Biochemist: Which surface does this antibody Fv cover on thioredoxin domain-containing protein 17 from Cyclophyllidea?

The target sequence is MPAKQIYVRSHKEIEEKLEEIFASNGGQKVILLLEGSTDMTGESWNKACQEVETLLEPLLNSASEKTVFLMAEVGNEEAWRDEANFFKKHAIYKLTAIPTLFSFTGPESVAKRLDGPACLDKDALTEFFK

The starting binder is VH: QVQLQESGPGLVKPSETLSLTCTVSGGDINGLFWFWTWIRQSPGKGLEWIGHIRVIERTAYNPSLKSRLTISIDTSKTQFSLKLSSVTAADTAIYYCVRAGYSASNTIWGQGTMVTVSS VL: DIQMTQSPSSLSASVGDRVTITCQASQDISNYFNWYQQKPGKAPKLLIYDASKLQTGVPSRFSGSGSGTDFTFTISSLQPEDIATYFCQHNLYYRMAFGGGTKVEIK

Predicted complex (target, then binder):
Amino acid sequence: MPAKQIYVRSHKEIEEKLEEIFASNGGQKVILLLEGSTDMTGESWNKACQEVETLLEPLLNSASEKTVFLMAEVGNEEAWRDEANFFKKHAIYKLTAIPTLFSFTGPESVAKRLDGPACLDKDALTEFFK
Amino acid sequence: QVQLQESGPGLVKPSETLSLTCTVSGGDINGLFWFWTWIRQSPGKGLEWIGHIRVIERTAYNPSLKSRLTISIDTSKTQFSLKLSSVTAADTAIYYCVRAGYSASNTIWGQGTMVTVSS
Amino acid sequence: DIQMTQSPSSLSASVGDRVTITCQASQDISNYFNWYQQKPGKAPKLLIYDASKLQTGVPSRFSGSGSGTDFTFTISSLQPEDIATYFCQHNLYYRMAFGGGTKVEIK
Repeated sequence: MPAKQIYVRSHKEIEEKLEEIFASNGGQKVILLLEGSTDMTGESWNKACQEVETLLEPLLNSASEKTVFLMAEVGNEEAWRDEANFFKKHAIYKLTAIPTLFSFTGPESVAKRLDGPACLDKDALTEFFK
Repeated sequence: QVQLQESGPGLVKPSETLSLTCTVSGGDINGLFWFWTWIRQSPGKGLEWIGHIRVIERTAYNPSLKSRLTISIDTSKTQFSLKLSSVTAADTAIYYCVRAGYSASNTIWGQGTMVTVSS
Repeated sequence: DIQMTQSPSSLSASVGDRVTITCQASQDISNYFNWYQQKPGKAPKLLIYDASKLQTGVPSRFSGSGSGTDFTFTISSLQPEDIATYFCQHNLYYRMAFGGGTKVEIK
């Protein structure tokens, strides 16, 4: 069975979902992708975000059903360029690049992360999902 | 196997709204990385991408159609749909629904349905 | 908006001939580029993806090459069942555009 895939619409939903998953004590692995939004014109403002989704699909399809994959958007290009962006300022995320992947061991505990270009390294991604 | 089937009226009058539904069977519609796509082919012409929707309700539309176009998805019915308003004879085409993935190797095409715009 | 210019629009060749079709993108699309075959009354069928990768079940006489803006499709030895229209297509930025097609016929 492939990994469960969930779109989360806000940082509050990320927190709620993490609390729900870890409270269940089901032995699940939780991976979060933070990336930029695509726009209505079809132009990618962040090509790396498209590339990472291409690389992730086979990994999610081969991961066990105990893997929960969360995807959230940090905003469009204007929102990302804002230095006050929530995900740039937040103590857990502290984003400097997108895409960024996180592996959680608890609702506020990050075990692993891959930032920006590292997300496009197929060997690093494969190791990240172990 | 995942299969896609278009349905809707084969004849639409000028100035009215063309409305099609694609029913997805043999799998679910909930993967985050699928692009639920409409493509049309005019008689004697090549293929034209209309647009797509993802389950996160993000859309992308062909700029030439954008002002008349709505694509929507209903995950509870495993369906996605196309509405194209104010149609003319230029909108007469075979309409395909397509599940596109990040790799074209994962693409699944519907059978196509002919829609004629005529009085 | 990325435009795909495909040539020729039609060609005639004999069984066993080498057939070449070209496609040019209006901007760099890397390898987000595919080739399709369409027979009358059927939906397009993917032959080549990511510019050069052969789809499962497609005969090895079909091949593709190129990257960036210039792409080539080749049938090394044309067979009677290869009568079809062939389309190039890009899929960069989760969008699509298709070339105008090349109708291939047997002499």

Structural biologist: It covers a helical face bearing E53 and E57, neighbouring strands with Y7, F69, M71 and E73, and a loop around T41. Target residues have no prefix; H: and L: mark the binder's heavy and light chains, each numbered sequentially. All structures here are modelled, so every effect on binding is a prediction.

Biochemist: What happens with L to D at position H:32 and R to F at L:95?

Structural biologist: Computed binding goes down sharply, and the model cannot place the mutant reliably. In the parent, our best design so far, H:L32 nestles against Q5, I6, Y7, F69 and M71, while L:R95 hydrogen-bonds to the T41 backbone. Aspartate probably suits that greasy patch poorly, but phenylalanine also cannot make the arginine's bond.

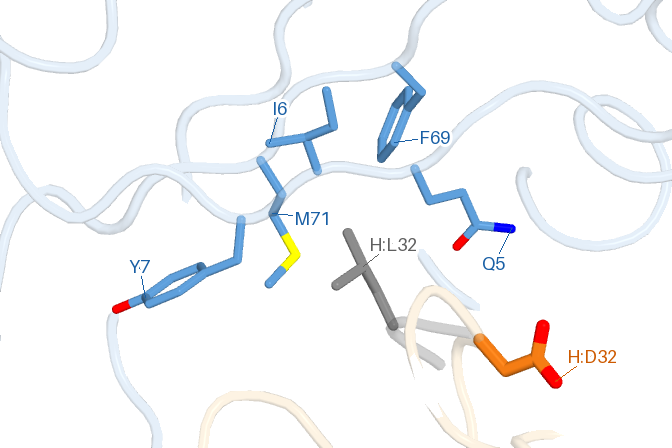
L to D at H:32, overlaid on the parent's pose near Y7, F69 and M71, with the old side chain gray, the new orange and target residues blue. Only one of the repeated predictions is pictured each time, with dashes for its possible hydrogen bonds; some don't hold up in repeat predictions, and the text doesn't count them.

Biochemist: And G to Y at H:31 with R to Y at H:58?

Structural biologist: Predicted affinity decreases. H:Y31 adds packing on Q5 and E57, plus a bond to the E57 backbone, but position H:58 trades its salt bridge with E73 for a hydrogen bond. H:L32, H:F33 and H:I56 also lose contact with I6, E57 and M71, respectively. Either replacement could be responsible.

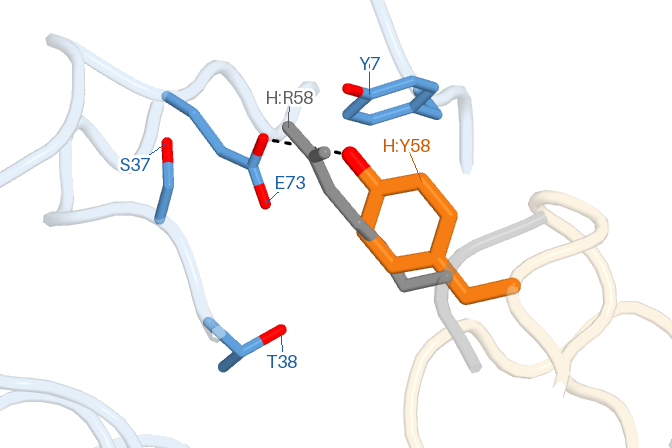
R to Y at H:58, with target Y7, T38 and E73.

Biochemist: How about F to S at H:33 and L to E at L:92?

Structural biologist: This mutant is far less likely to bind, by the model, and has no dependable pose. H:F33 lies against E53, L56, E57, L60 and F69, a surface serine seems too small to cover. L:L92 only grazes K47 and Q50, though its replacement may contribute.

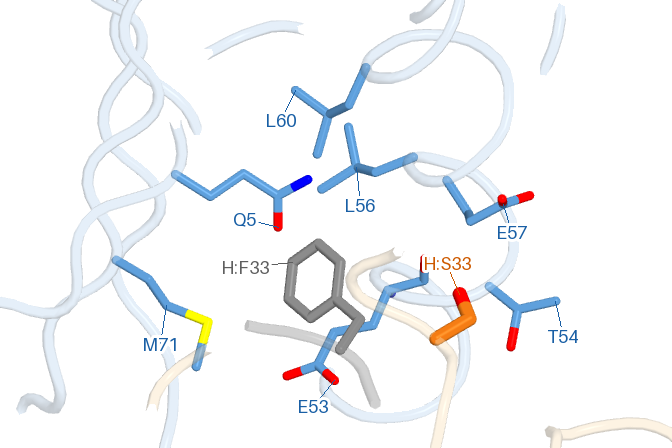
F to S at H:33, with target E53, L56, E57 and L60.

Biochemist: What about F to Y at H:33 alone?

Structural biologist: Computed binding is essentially unchanged, so the parent stays. Tyrosine keeps E53, L60 and F69 but loses L56 and E57. New contacts, H:A60 with T41 and the H:Y102 backbone with E57, may compensate.

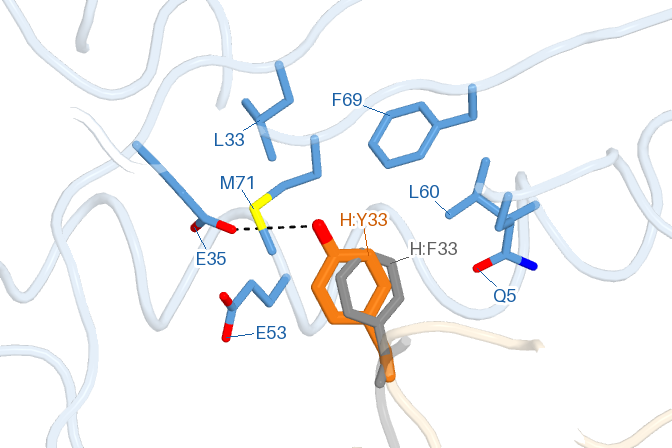
F to Y at H:33, with target E53, L60 and F69.

Biochemist: And D to S at H:28 with G to S at H:101?

Structural biologist: The pair is predicted to improve binding and is carried forward. H:S101 gives E57 a hydrogen bond that glycine did not, and H:T59 gains a backbone bond with G42. Position H:28 makes no lasting contact either way, although removing negative charge might help near this acidic surface. Their contributions cannot be separated.

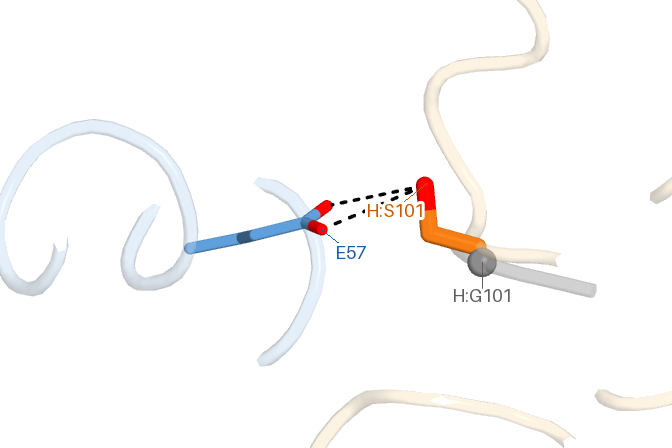
G to S at H:101, with target E57.

Biochemist: What follows from F to V at H:33 and Y to Q at H:102?

Structural biologist: Predicted affinity decreases steeply, leaving the pose uncertain. Two rings go at once: H:F33, which now also reaches M71, and H:Y102, which rests on E53 and T54. The smaller side chains probably cover the helix less well.

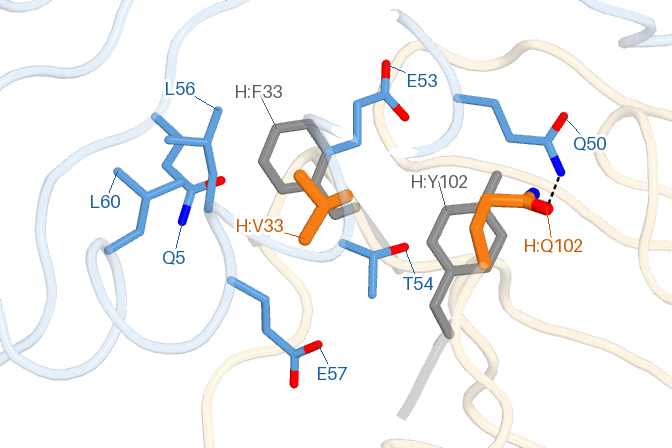
F to V at H:33 and Y to Q at H:102, with target E53, T54, L56 and L60.

Biochemist: And R to T at H:58 with R to S at L:95?

Structural biologist: Computed binding goes down a long way, with no trustworthy pose. H:R58 bonds to Y7 and pairs with E73 in the parent, while L:R95 holds the T41 backbone. Short, neutral side chains presumably lack the reach and charge for these jobs.

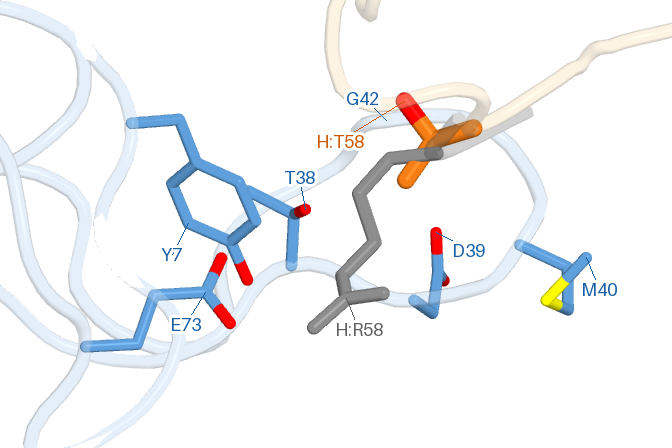
R to T at H:58, with target Y7, T38 and E73.

Biochemist: What about F to V at H:33 with R to Y at H:58?

Structural biologist: Together they are predicted to impair binding severely, and the model settles on no convincing arrangement. The ring spanning L56, L60 and F69 disappears along with the charge facing E73. Both probably matter, but neither replacement appears alone.

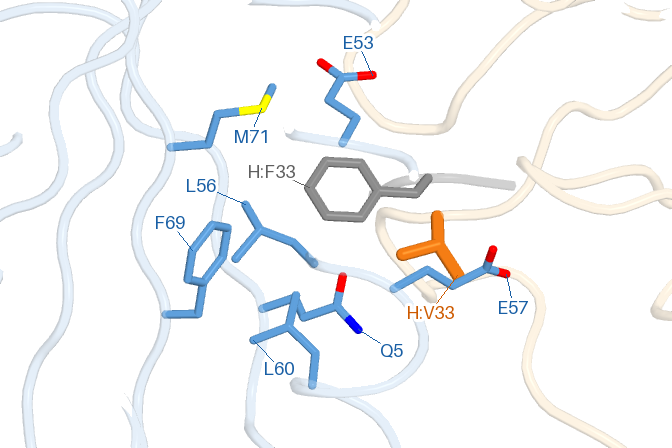
F to V at H:33, overlaid on the parent's pose near target L56, L60 and F69.

Biochemist: And Y to I at L:93?

Structural biologist: Predicted affinity increases, making this the new parent. Tyrosine leans on Q50, whereas isoleucine touches E43, and H:L32 gains packing on M71. However, H:T59 loses its G42 bond, and L:Y94 leaves T38 and G42. The binder may sit better overall; the contacts give no clear reason.

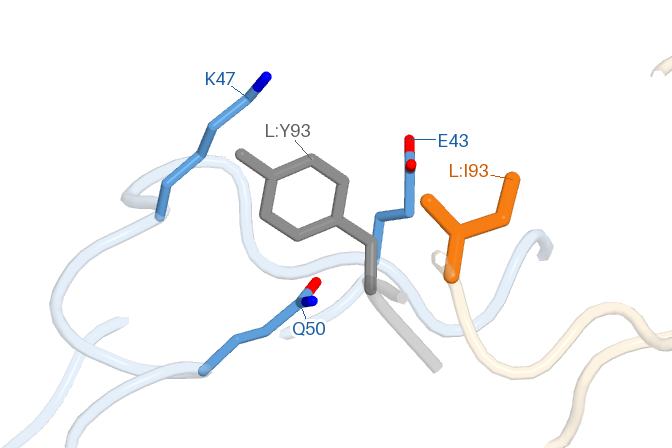
Y to I at L:93, with target E43, K47 and Q50.

Biochemist: How does S to P at H:101 with Y to I at H:102 fare?

Structural biologist: By the model, it is much less likely to bind. Proline lacks a hydroxyl and only brushes E57; isoleucine still packs on E53 and T54 but cannot hydrogen-bond to E53. L:Y94 picks up an E53 bond, while H:L32 loses M71. Packing alone seems insufficient here, though proline may also distort the loop.

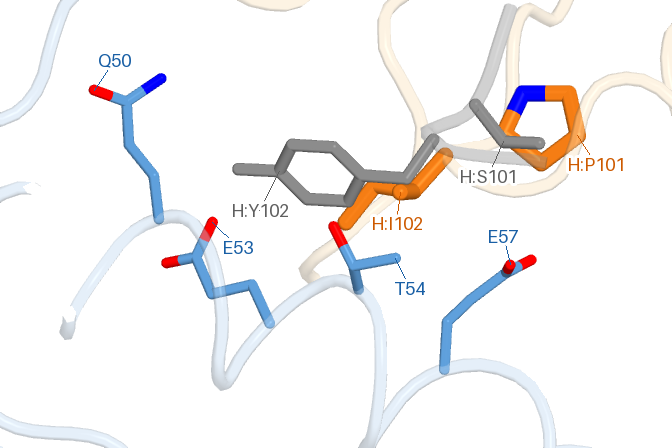
S to P at H:101 and Y to I at H:102, with target E53, T54 and E57.

Biochemist: And W to E at H:34 with S to Q at H:103?

Structural biologist: Computed binding goes up, and both replacements join the parent. The longer glutamine keeps the backbone bond to E57, adds packing on E57 and P58, and hydrogen-bonds to N61. That is a plausible explanation, but H:34, without steady target contact before or after, could act indirectly.

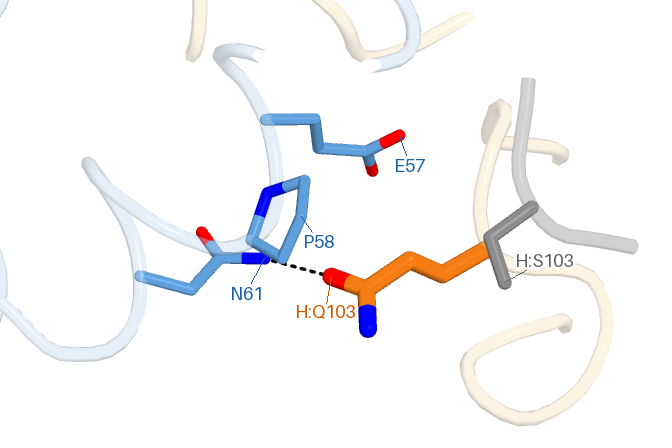
S to Q at H:103, with target E57, P58 and N61.

Biochemist: What does F to Y at H:33 do in this parent?

Structural biologist: Here it is predicted to impair binding greatly. Tyrosine keeps E53, L60 and F69 but loses L56, E57 and M71, and H:L32 also loses M71. The earlier compensating contacts are not gained this time. Perhaps this interface has less room to adjust around a hydroxyl: tolerance in one parent need not transfer.

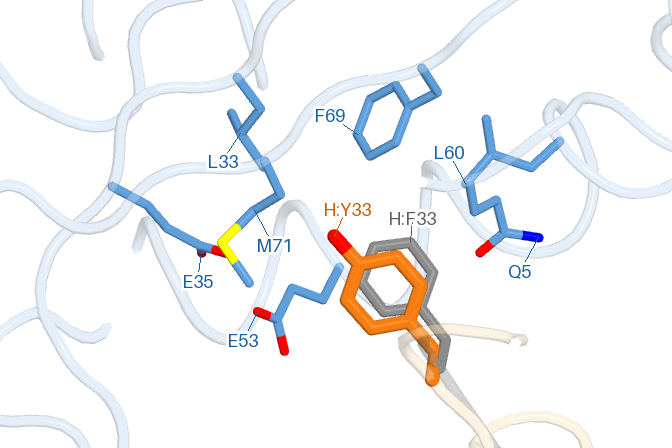
F to Y at H:33, with target L60, F69 and M71.

Biochemist: And I back to Y at L:93?

Structural biologist: Predicted affinity decreases. Isoleucine has no persistent target contact in this parent. Tyrosine touches E43, but L:Y94 loses E43 and H:I56 loses M71, suggesting that the ring unsettles other contacts.

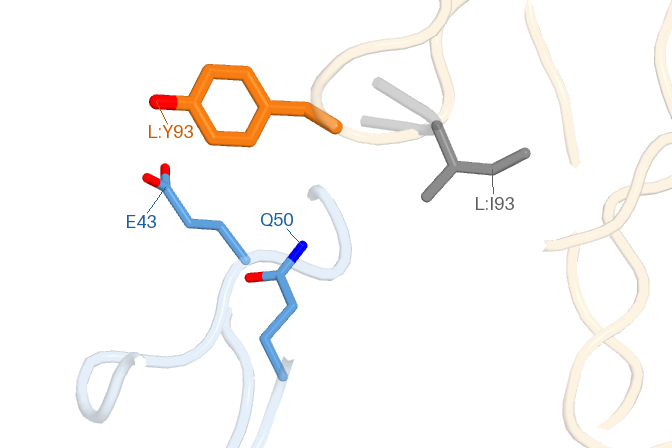
I to Y at L:93, with target E43 and Q50.

Biochemist: What about G to N at H:31 with M to W at L:96?

Structural biologist: Computed binding goes down. Asparagine merely skims Q5 and N61, and L:96 makes no steady contact with either side chain. L:Y94 gains a bond to Q50, while H:L32 loses I6. These small shifts do not clearly explain the result.

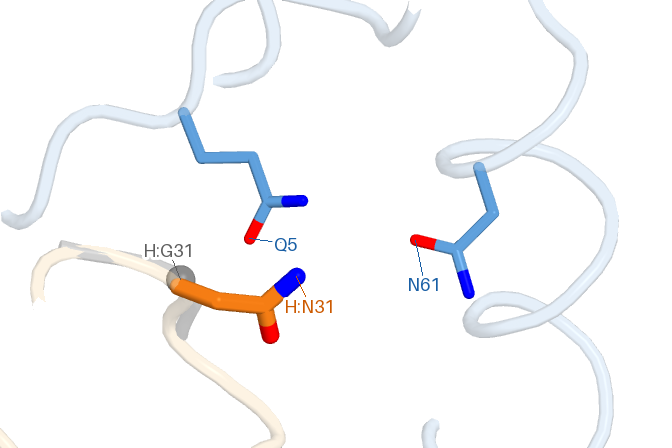
G to N at H:31, with target Q5 and N61.

Biochemist: Which design comes out best overall?

Structural biologist: The one with H:S28, H:E34, H:S101, H:Q103 and L:I93. Its predicted affinity is far above the start's, and its interface is modelled with confidence.

Its sequence is VH: QVQLQESGPGLVKPSETLSLTCTVSGGSINGLFEFWTWIRQSPGKGLEWIGHIRVIERTAYNPSLKSRLTISIDTSKTQFSLKLSSVTAADTAIYYCVRASYQASNTIWGQGTMVTVSS VL: DIQMTQSPSSLSASVGDRVTITCQASQDISNYFNWYQQKPGKAPKLLIYDASKLQTGVPSRFSGSGSGTDFTFTISSLQPEDIATYFCQHNLIYRMAFGGGTKVEIK

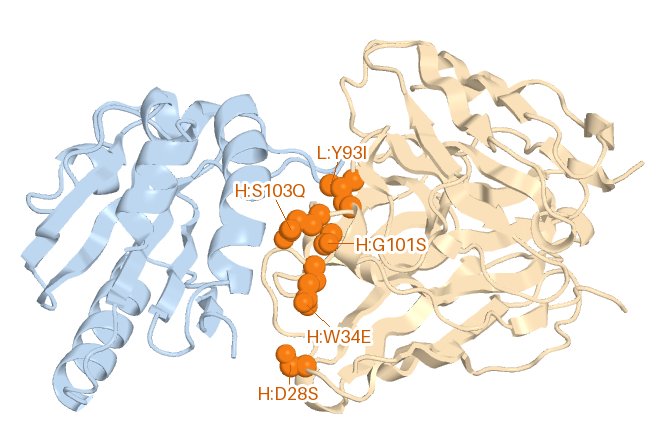
The final complex, target pale blue and binder pale orange, with side chains that differ from the start as orange spheres.

Biochemist: So what does this target want from a binder?

Structural biologist: The predictions favor a hydrophobic centre, with H:L32 and H:I56 against Y7 and M71, and H:F33 across L56, L60 and F69. Around it, they favor positive charges, H:R54 at E53 and H:R58 at E73, and hydrogen-bond donors along the helix: H:S101 for E57, H:Y102 for E53 and H:Q103 for N61. On the light chain, L:Y94 packs against E43 and Q50, and isoleucine is preferred to tyrosine at L:93.

They disfavor a hydroxyl on the H:33 ring in this design. Though the evidence comes from paired replacements, they also argue against charge at H:32, smaller side chains at H:33, larger ones at H:31, losing arginine at H:58 or L:95, and removing the hydroxyls at H:101 and H:102.